Mutations in a nanobody modelled against a Pseudonocardiaceae polyketide cyclase family protein

The target is a Pseudonocardiaceae protein annotated as a polyketide cyclase/dehydrase/lipid transport protein. The site consists mostly of loops rich in acidic residues, with several aromatic and aliphatic side chains and contributions from nearby strands and helix. The binder is a 117-residue nanobody (VHH). All structures and binding changes described here are computational predictions, not laboratory measurements.

Target sequence: MIGISSRVDDVVSFYRALEESDRPRAYFEFVDVEGWVDEGARALYETVEHEGELIAIRQIELPSAGGVHRYSWRRMEDAFGGLTDEPIDPHEDPVKPIPREAFVEVWNSLPHEV

Starting nanobody sequence: QLQLVESGGGLVQAGGSLRLSCTASGSTGNMGWFRQGPGKEREFVAYIRRILGSGYYADSVKGRFTISRDNAKNTLYLQMNSLKSEDTAVYYCAAGLGAGGRTPRVWGKGTRVTVSS

Computed backbone of the complex, before any changes:
């Protein structure tokens, strides 16, 4: 879980430090079978274990209507959404593990973010 | 077991305002509001992250509704201004929204808002 500090600079520094670390990564895809917000949307997560929790350090949102939103400490939010600060729990969340290459291919596949 | 209790619903004239509250029985991560109007499916209204407190809104409510939270009180708020008849719905508090606000794990039982002309 992210610290209690409400200062934006402290939060950005926290995520940056995790991204710059050598800690092992695990990757997940969100599978939205219920469609509460956006049926057919996908999300991909790069996580790092921190104090017993899987913390998302990069996130890709693929709305069903098209488009790509990428979040990290460099861009933690936009008008669409933002990097989740809720730990990923593969036992309770509707996510499945994916290989690193699956995440990286999508992360790098577009020439720029708008 | 985490429980959510909404309050603040009622009857209001179009153009009016209401403030909804949702008290959680314990600490939680992302929280949000959903609503279900007459004859409609439940739809997303807004969510807010615990730490980075920017709100995210459905297009139909942007500029009129403001989501906020008080983490010390485990309370989520929805300020609804410039209400329209299409805002008539049961409003549900939700928590444990994981995956960018998509997958509510816990729901409140809802509070009714009726907007009359």
């Amino acid at each position: 879980m992210i610290g209690i500090s409400s200062r934006v600079d402290d939060v950005v520094s926290f995520y940056r430090a995790l991204e710059e670390s050598d800690r092992p990564r695990a990757y997940f895809e969100f599978v939205d079978v219920e469609g509460w917000v956006d049926e057919g949307a996908r999300a991909l997560y790069e996580t790092v274990e921190h104090e017993g929790e899987l913390i998302a350090i990069r996130q890709i949102e693929l709305p069903s209507a098209g488009g790509v939103h990428r979040y990290s400490w460099r861009r933690m939010e936009d008008a669409f959404g933002g990097l989740t600060d809720e730990p990923i729990d593969p036992h309770e969340d509707p996510v499945k593990p994916i290989p690193r290459e699956a995440f990286v291919e999508v992360w790098n596949s577009l020439p720029h973010e708008v | 077991q985490l429980q959510l209790v909404e309050s603040g619903g009622g009857l209001v004239q179009a153009g009016g305002s209401l403030r909804l509250s949702c008290t959680a029985s314990g600490s939680t991560g992302n929280m949000g509001w959903f609503r279900q109007g007459p004859g409609k499916e439940r739809e997303f209204v807004a969510y807010i992250r615990r730490i980075l407190g920017s709100g995210y809104y459905a297009d139909s409510v942007k500029g009129r509704f403001t989501i906020s939270r008080d983490n010390a009180k485990n309370t989520l708020y929805l300020q609804m201004n410039s209400l329209k008849s299409e805002d008539t719905a049961v409003y549900y508090c939700a928590a444990g929204l994981g995956a960018g606000g998509r997958t509510p794990r816990v729901w409140g039982k809802g509070t009714r808002v009726t907007v009359s002309s």

Residues are numbered sequentially along each chain, not by an antibody scheme. Every mutation is in the binder, and each candidate is made from and compared with the template, the best design so far.

1. P104W is predicted to be neutral. Binder Pro104, in CDR3, rests against target Trp36, and the larger tryptophan also reaches Val37. Neighbouring CDR3 residues gain backbone hydrogen bonds to target Thr84 and Asp93, while binder Phe34 and Arg102 lose contact with target Val37. These shifts may offset one another, and the starting design remains the template.

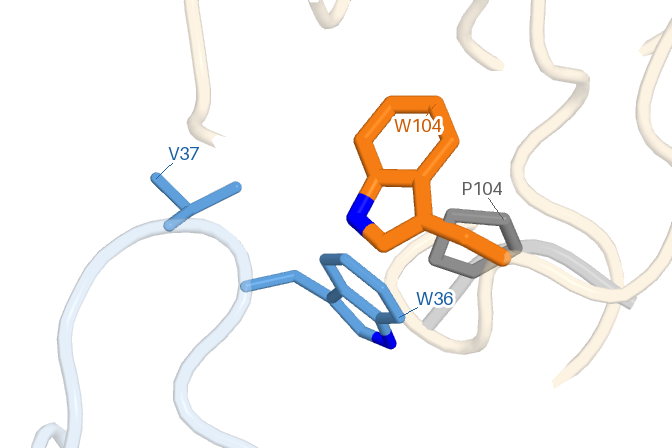
P104W beside target Trp36 and Val37, with the old side chain in gray, the new one in orange and target residues in blue. Only one of the repeated predictions is pictured each time, with dashes for its possible hydrogen bonds; a bond that most other predictions lack is treated as absent in the text.

2. L97N is level with the template by the score and is not retained. Binder Leu97 only grazes target Glu86, and asparagine similarly skims Glu86 and Asp93. A new salt bridge between binder Arg105 and target Glu92 brings no evident advantage.

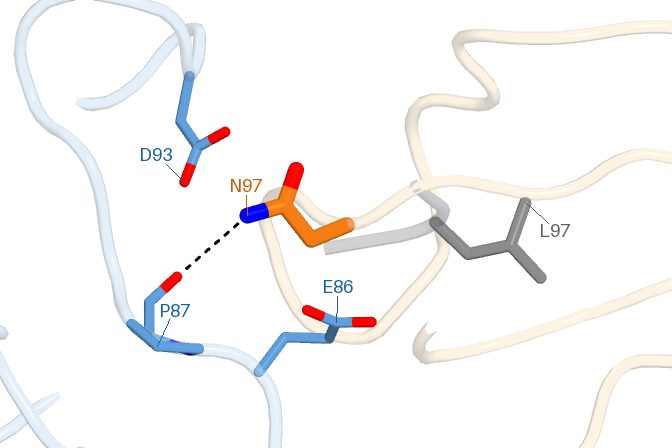
L97N with target Glu86, Pro87 and Asp93.

3. T103F is predicted to stabilize the complex. Binder Thr103 lies against target Pro94, and phenylalanine keeps this contact while extending to Trp36. The aromatic ring probably covers more nonpolar surface on these two target loops than threonine can. This candidate becomes the template.

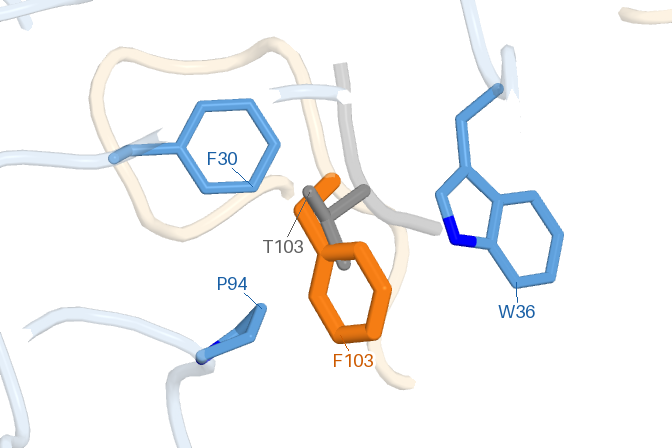
T103F with target Phe30, Trp36 and Pro94.

4. R102F leaves predicted binding essentially unchanged and is set aside. In this template, binder Arg102 packs against target Val37 and Phe80, whereas phenylalanine meets Phe30 and Val37. Elsewhere, binder Asn30 loses its hydrogen bond to target Thr84. A ring can apparently stand in for the long arginine side chain on this hydrophobic patch.

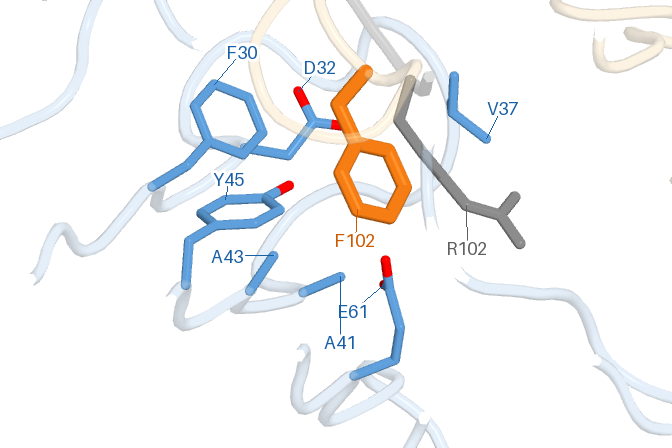
R102F near target Phe30, Val37 and Glu61.

5. F103G is predicted to be strongly deleterious. Glycine removes the ring that touches target Trp36 and Pro94, and it may also make CDR3 more flexible. The candidate cannot be placed reliably on the target, so both explanations are inferences from the template, which keeps Phe103.

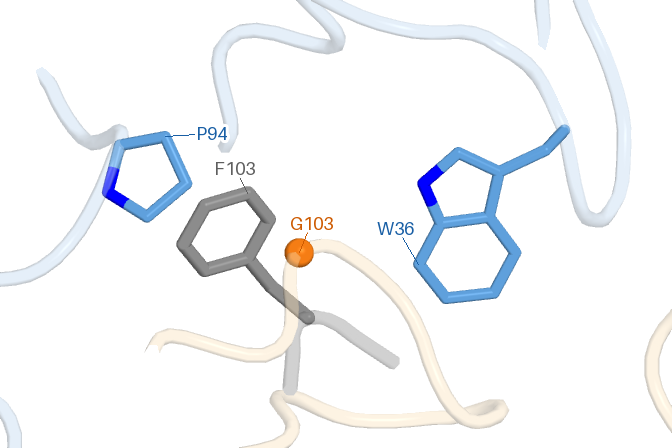
F103G with target Trp36 and Pro94.

6. P104A+R105I is far inferior by the score and is discarded. In the template, Pro104 only brushes target Trp36, while Arg105 forms salt bridges with target Glu86 and Asp93. Losing a positive charge beside these carboxylates is a plausible cause, but there is no dependable model of the new complex and the two effects cannot be separated.

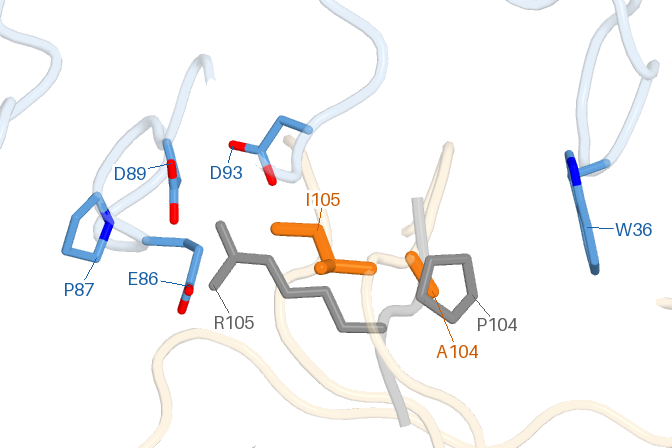
P104A+R105I with target Trp36, Glu86 and Asp93.

7. G100D is predicted to destabilize the complex, so the template stands. Binder Gly100 makes a backbone hydrogen bond to Tyr45, on a target strand. Aspartate may crowd this close approach or be repelled by nearby target Glu61, although the candidate's binding geometry is too uncertain to tell.

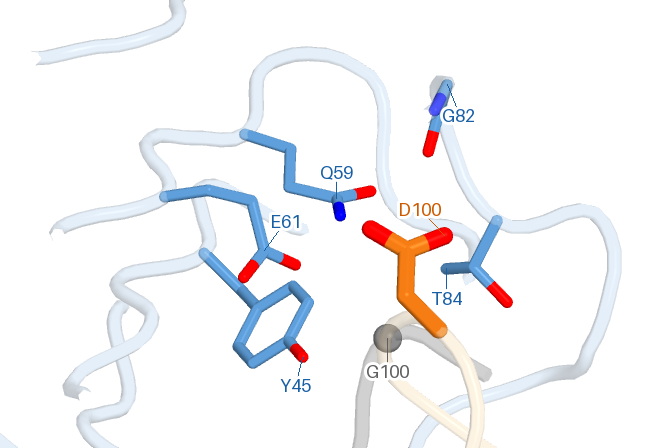
G100D laid onto the template's pose, with target Tyr45, Gln59 and Glu61.

8. R49L+L97N has a neutral predicted effect, and neither mutation is kept. Binder Arg49 forms a salt bridge with target Glu77 and hydrogen bonds to the backbone of Met76 and Leu83; leucine preserves only its packing against target Gly82. Binder Asn97 lightly touches target Glu86 and Asp93, where leucine has no consistent contact, and binder Ala99 gains a backbone hydrogen bond to Asp93. The arginine's polar contacts may be worth less than they appear, or the other changes may compensate.

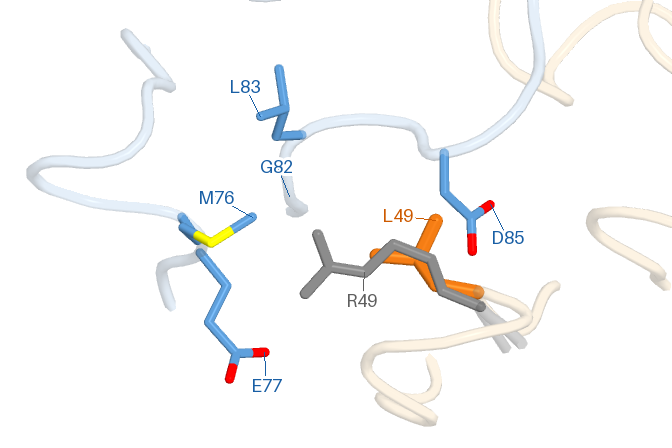
R49L with target Met76, Glu77, Gly82 and Leu83.

9. N30Q+I51F is far superior by the score. Binder Asn30, in CDR1, hydrogen bonds to target Thr84. Glutamine retains that bond, packs against Thr84 and Glu86, bonds to the backbone of Asp85 and uses its own backbone to bond to Glu86. Its extra methylene may provide the reach to lie along this target loop. In CDR2, Phe51 keeps the backbone hydrogen bond to target Asp85 but gives up isoleucine's contact with Val11. Binder Arg49 also gains packing against target Asp85, while binder Phe103 loses target Trp36. This comparison credits only the pair, and both mutations enter the template.

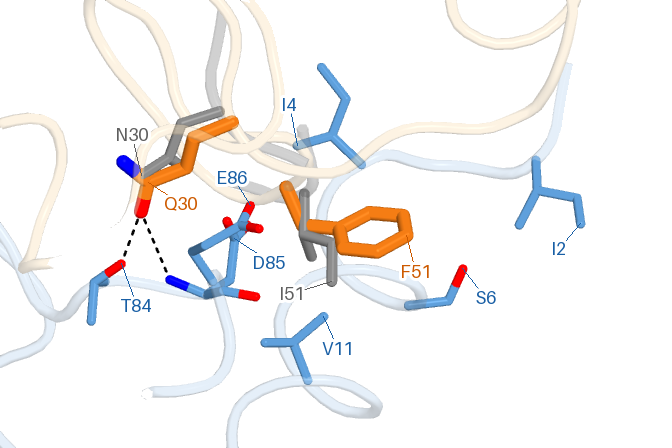
N30Q+I51F with target Ile4, Val11, Thr84, Asp85 and Glu86.

10. R105H is predicted to be deleterious and is rejected. Binder Arg105 pairs with target Glu86 and Asp93 and hydrogen bonds to the backbone of Pro87. Histidine contacts target Glu92 and Asp93, with a hydrogen bond to the latter, but forms no salt bridges. A shorter, mostly uncharged side chain probably complements this acidic loop less well.

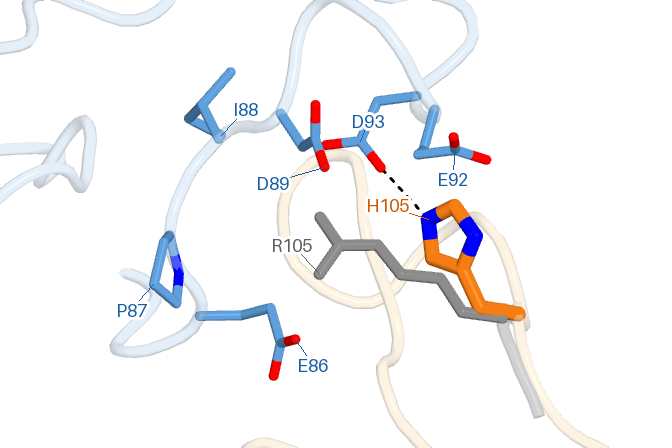
R105H with target Glu86, Pro87, Glu92 and Asp93.

11. With R50N, the candidate is inferior by the score, and the template keeps Arg50. Both residues make the same backbone hydrogen bond to target Asp85, so the contacts do not explain the difference.

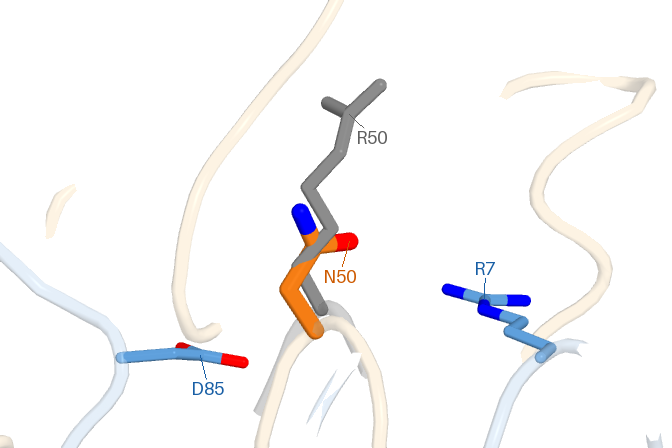
R50N with target Arg7 and Asp85.

12. S54K is predicted neither to stabilize nor to destabilize the complex and is not adopted. Binder Ser54 scarcely reaches target Glu77, whereas lysine lies against it and hydrogen bonds to the backbone of Asp78. The cost of ordering a flexible side chain may cancel these gains.

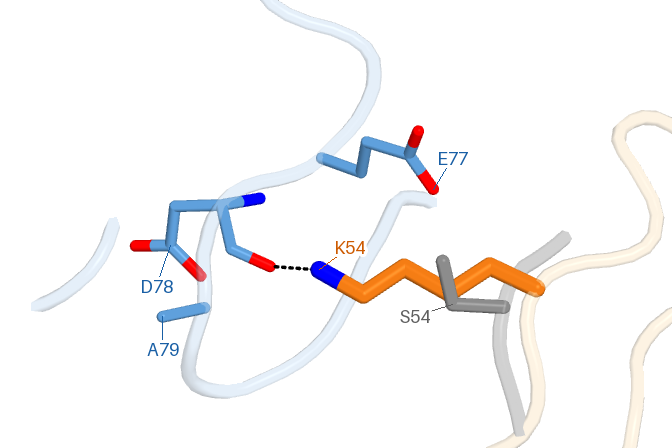
S54K with target Glu77, Asp78 and Ala79.

13. R102I is predicted to destabilize the complex and is dropped. In the current template, Arg102 packs against target Phe30 and Val37 and forms a salt bridge with Glu61. Isoleucine makes only glancing contact with target Trp36 and Val37. Although binder Gly29 and Leu97 gain contacts, Ala99 and Gly100 lose their backbone hydrogen bonds to target Tyr45. Because phenylalanine is tolerated in an earlier template, reach and shape may matter here more than charge alone.

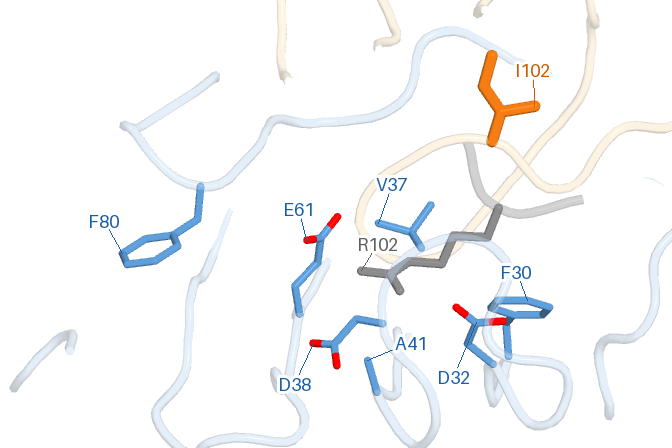
R102I with target Phe30, Asp32, Val37 and Glu61.

14. The reversion F51I is inferior by the score. Isoleucine keeps the backbone hydrogen bond to target Asp85 and regains Val11; elsewhere, binder Arg50 picks up target Met1 and binder Pro104 loses target Trp36. The contacts offer no clear explanation, but the comparison isolates a predicted benefit of binder Phe51 when Gln30 is present. Phenylalanine stays.

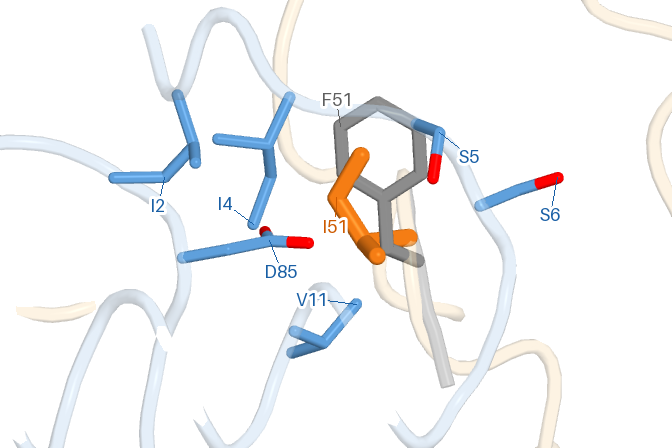
F51I with target Ile4, Val11 and Asp85.

15. For L52W, the predicted effect is deleterious. Binder Leu52 sits against a hydrophobic cluster of target Val8, Val11 and Met76. Tryptophan loses Val8 and meets the charged Glu77 instead, suggesting that the bulky indole fits this patch poorly. The template retains leucine.

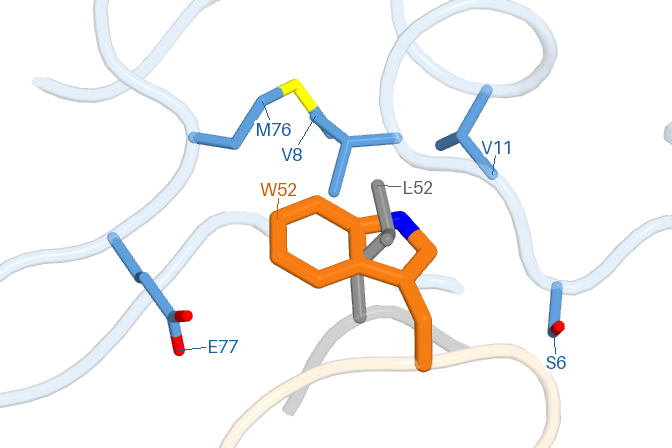
L52W with target Val8, Val11, Met76 and Glu77.

16. G98A+R105F is predicted to destabilize the complex severely and is not carried forward. No trustworthy bound arrangement emerges. In the template, Gly98 makes marginal contact with target Glu86 and Asp93, the salt bridge partners of Arg105. Loss of those bridges would fit the other replacements of this arginine, although the added methyl group at position 98 may contribute.

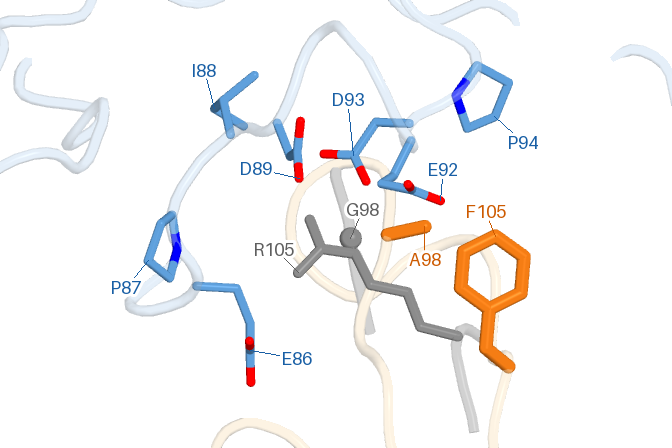
G98A+R105F with target Glu86, Pro87 and Asp93.

17. Q30N+P104A is markedly inferior by the score, leaving the template unchanged. Asparagine only skims target Thr84, Asp85 and Glu86, where glutamine forms a hydrogen bond network, and alanine lacks proline's packing against target Trp36. Binder Gly100 also loses its bond to target Tyr45, and new contacts from binder Gly29, Phe34 and Phe103 apparently fail to compensate. Either mutation, or both, could be responsible.

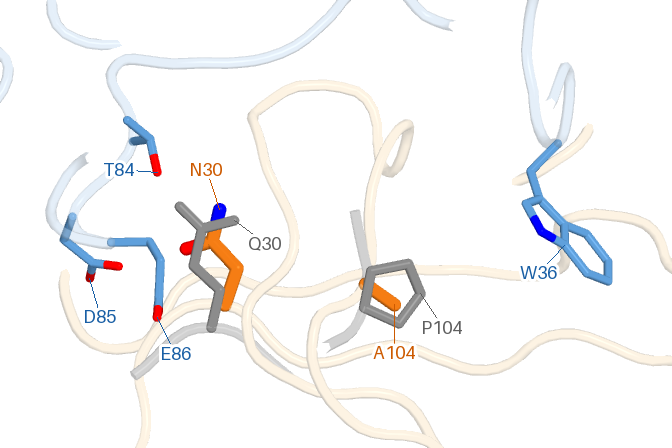
Q30N+P104A with target Trp36, Thr84, Asp85 and Glu86.

18. Y56F is predicted to be beneficial and joins the template. Binder Tyr56 packs against target Phe80 and Gly81 and hydrogen bonds to Glu77 and the Gly81 backbone. Phenylalanine keeps the packing without the bonds, and binder Phe51 gains contact with target Ile4. The hydroxyl's bonds may not repay the cost of removing it from water.

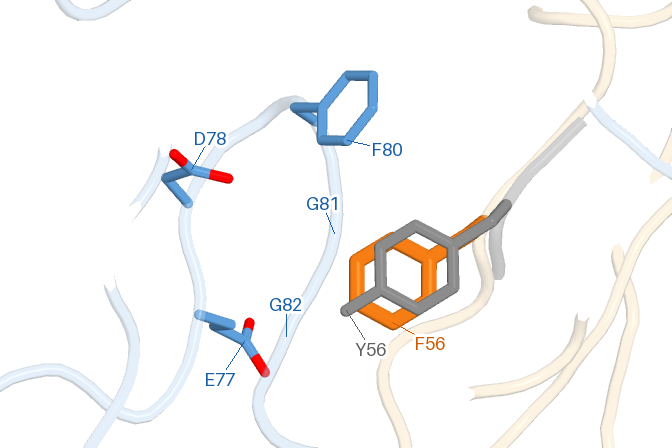
Y56F with target Glu77, Phe80 and Gly81.

The best design overall is candidate 18, which carries N30Q+I51F+Y56F+T103F. It is far superior to the starting design by the score, and its interface is predicted with confidence.

Final nanobody sequence: QLQLVESGGGLVQAGGSLRLSCTASGSTGQMGWFRQGPGKEREFVAYIRRFLGSGFYADSVKGRFTISRDNAKNTLYLQMNSLKSEDTAVYYCAAGLGAGGRFPRVWGKGTRVTVSS

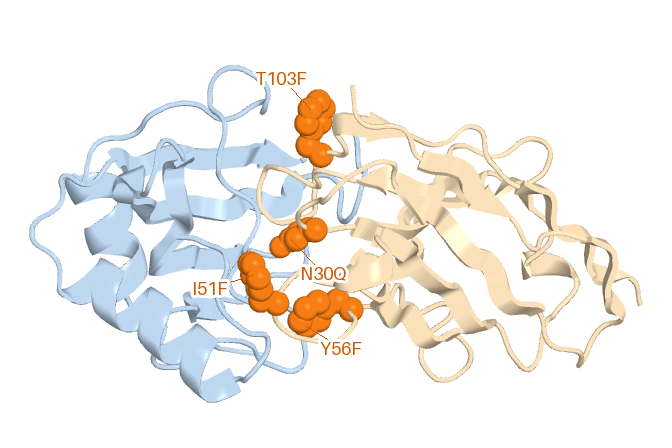
The final complex, with the target in pale blue, the binder in pale orange and the side chains that differ from the start as orange spheres.

Against this target, the predictions favor a binder with polar contacts along the acidic loop from Thr84 to Asp93. Binder Arg105 supplies a long, positively charged side chain for target Glu86 and Asp93. Binder Gln30, favored in combination with Phe51, hydrogen bonds along target Thr84 to Glu86, while the backbone at binder positions 50 and 51 engages target Asp85.

Around these contacts, the predictions favor well-fitted nonpolar side chains: phenylalanine at binder position 51 beside target Ile4, at 56 against target Phe80 and Gly81, and at 103 against target Pro94, with leucine at 52 on the cluster of target Val8, Val11 and Met76. Binder position 102 appears to need a long or aromatic side chain for target Phe30 and Val37. Binder Arg50 and Gly100 are best retained, as is Pro104 on weaker evidence.

The predictions disfavor removing the charge at binder position 105, as well as aspartate at 100, isoleucine at 102, glycine at 103 and tryptophan at 52. Additional contacts alone, as with lysine at 54 or tryptophan at 104, do not ensure better predicted binding.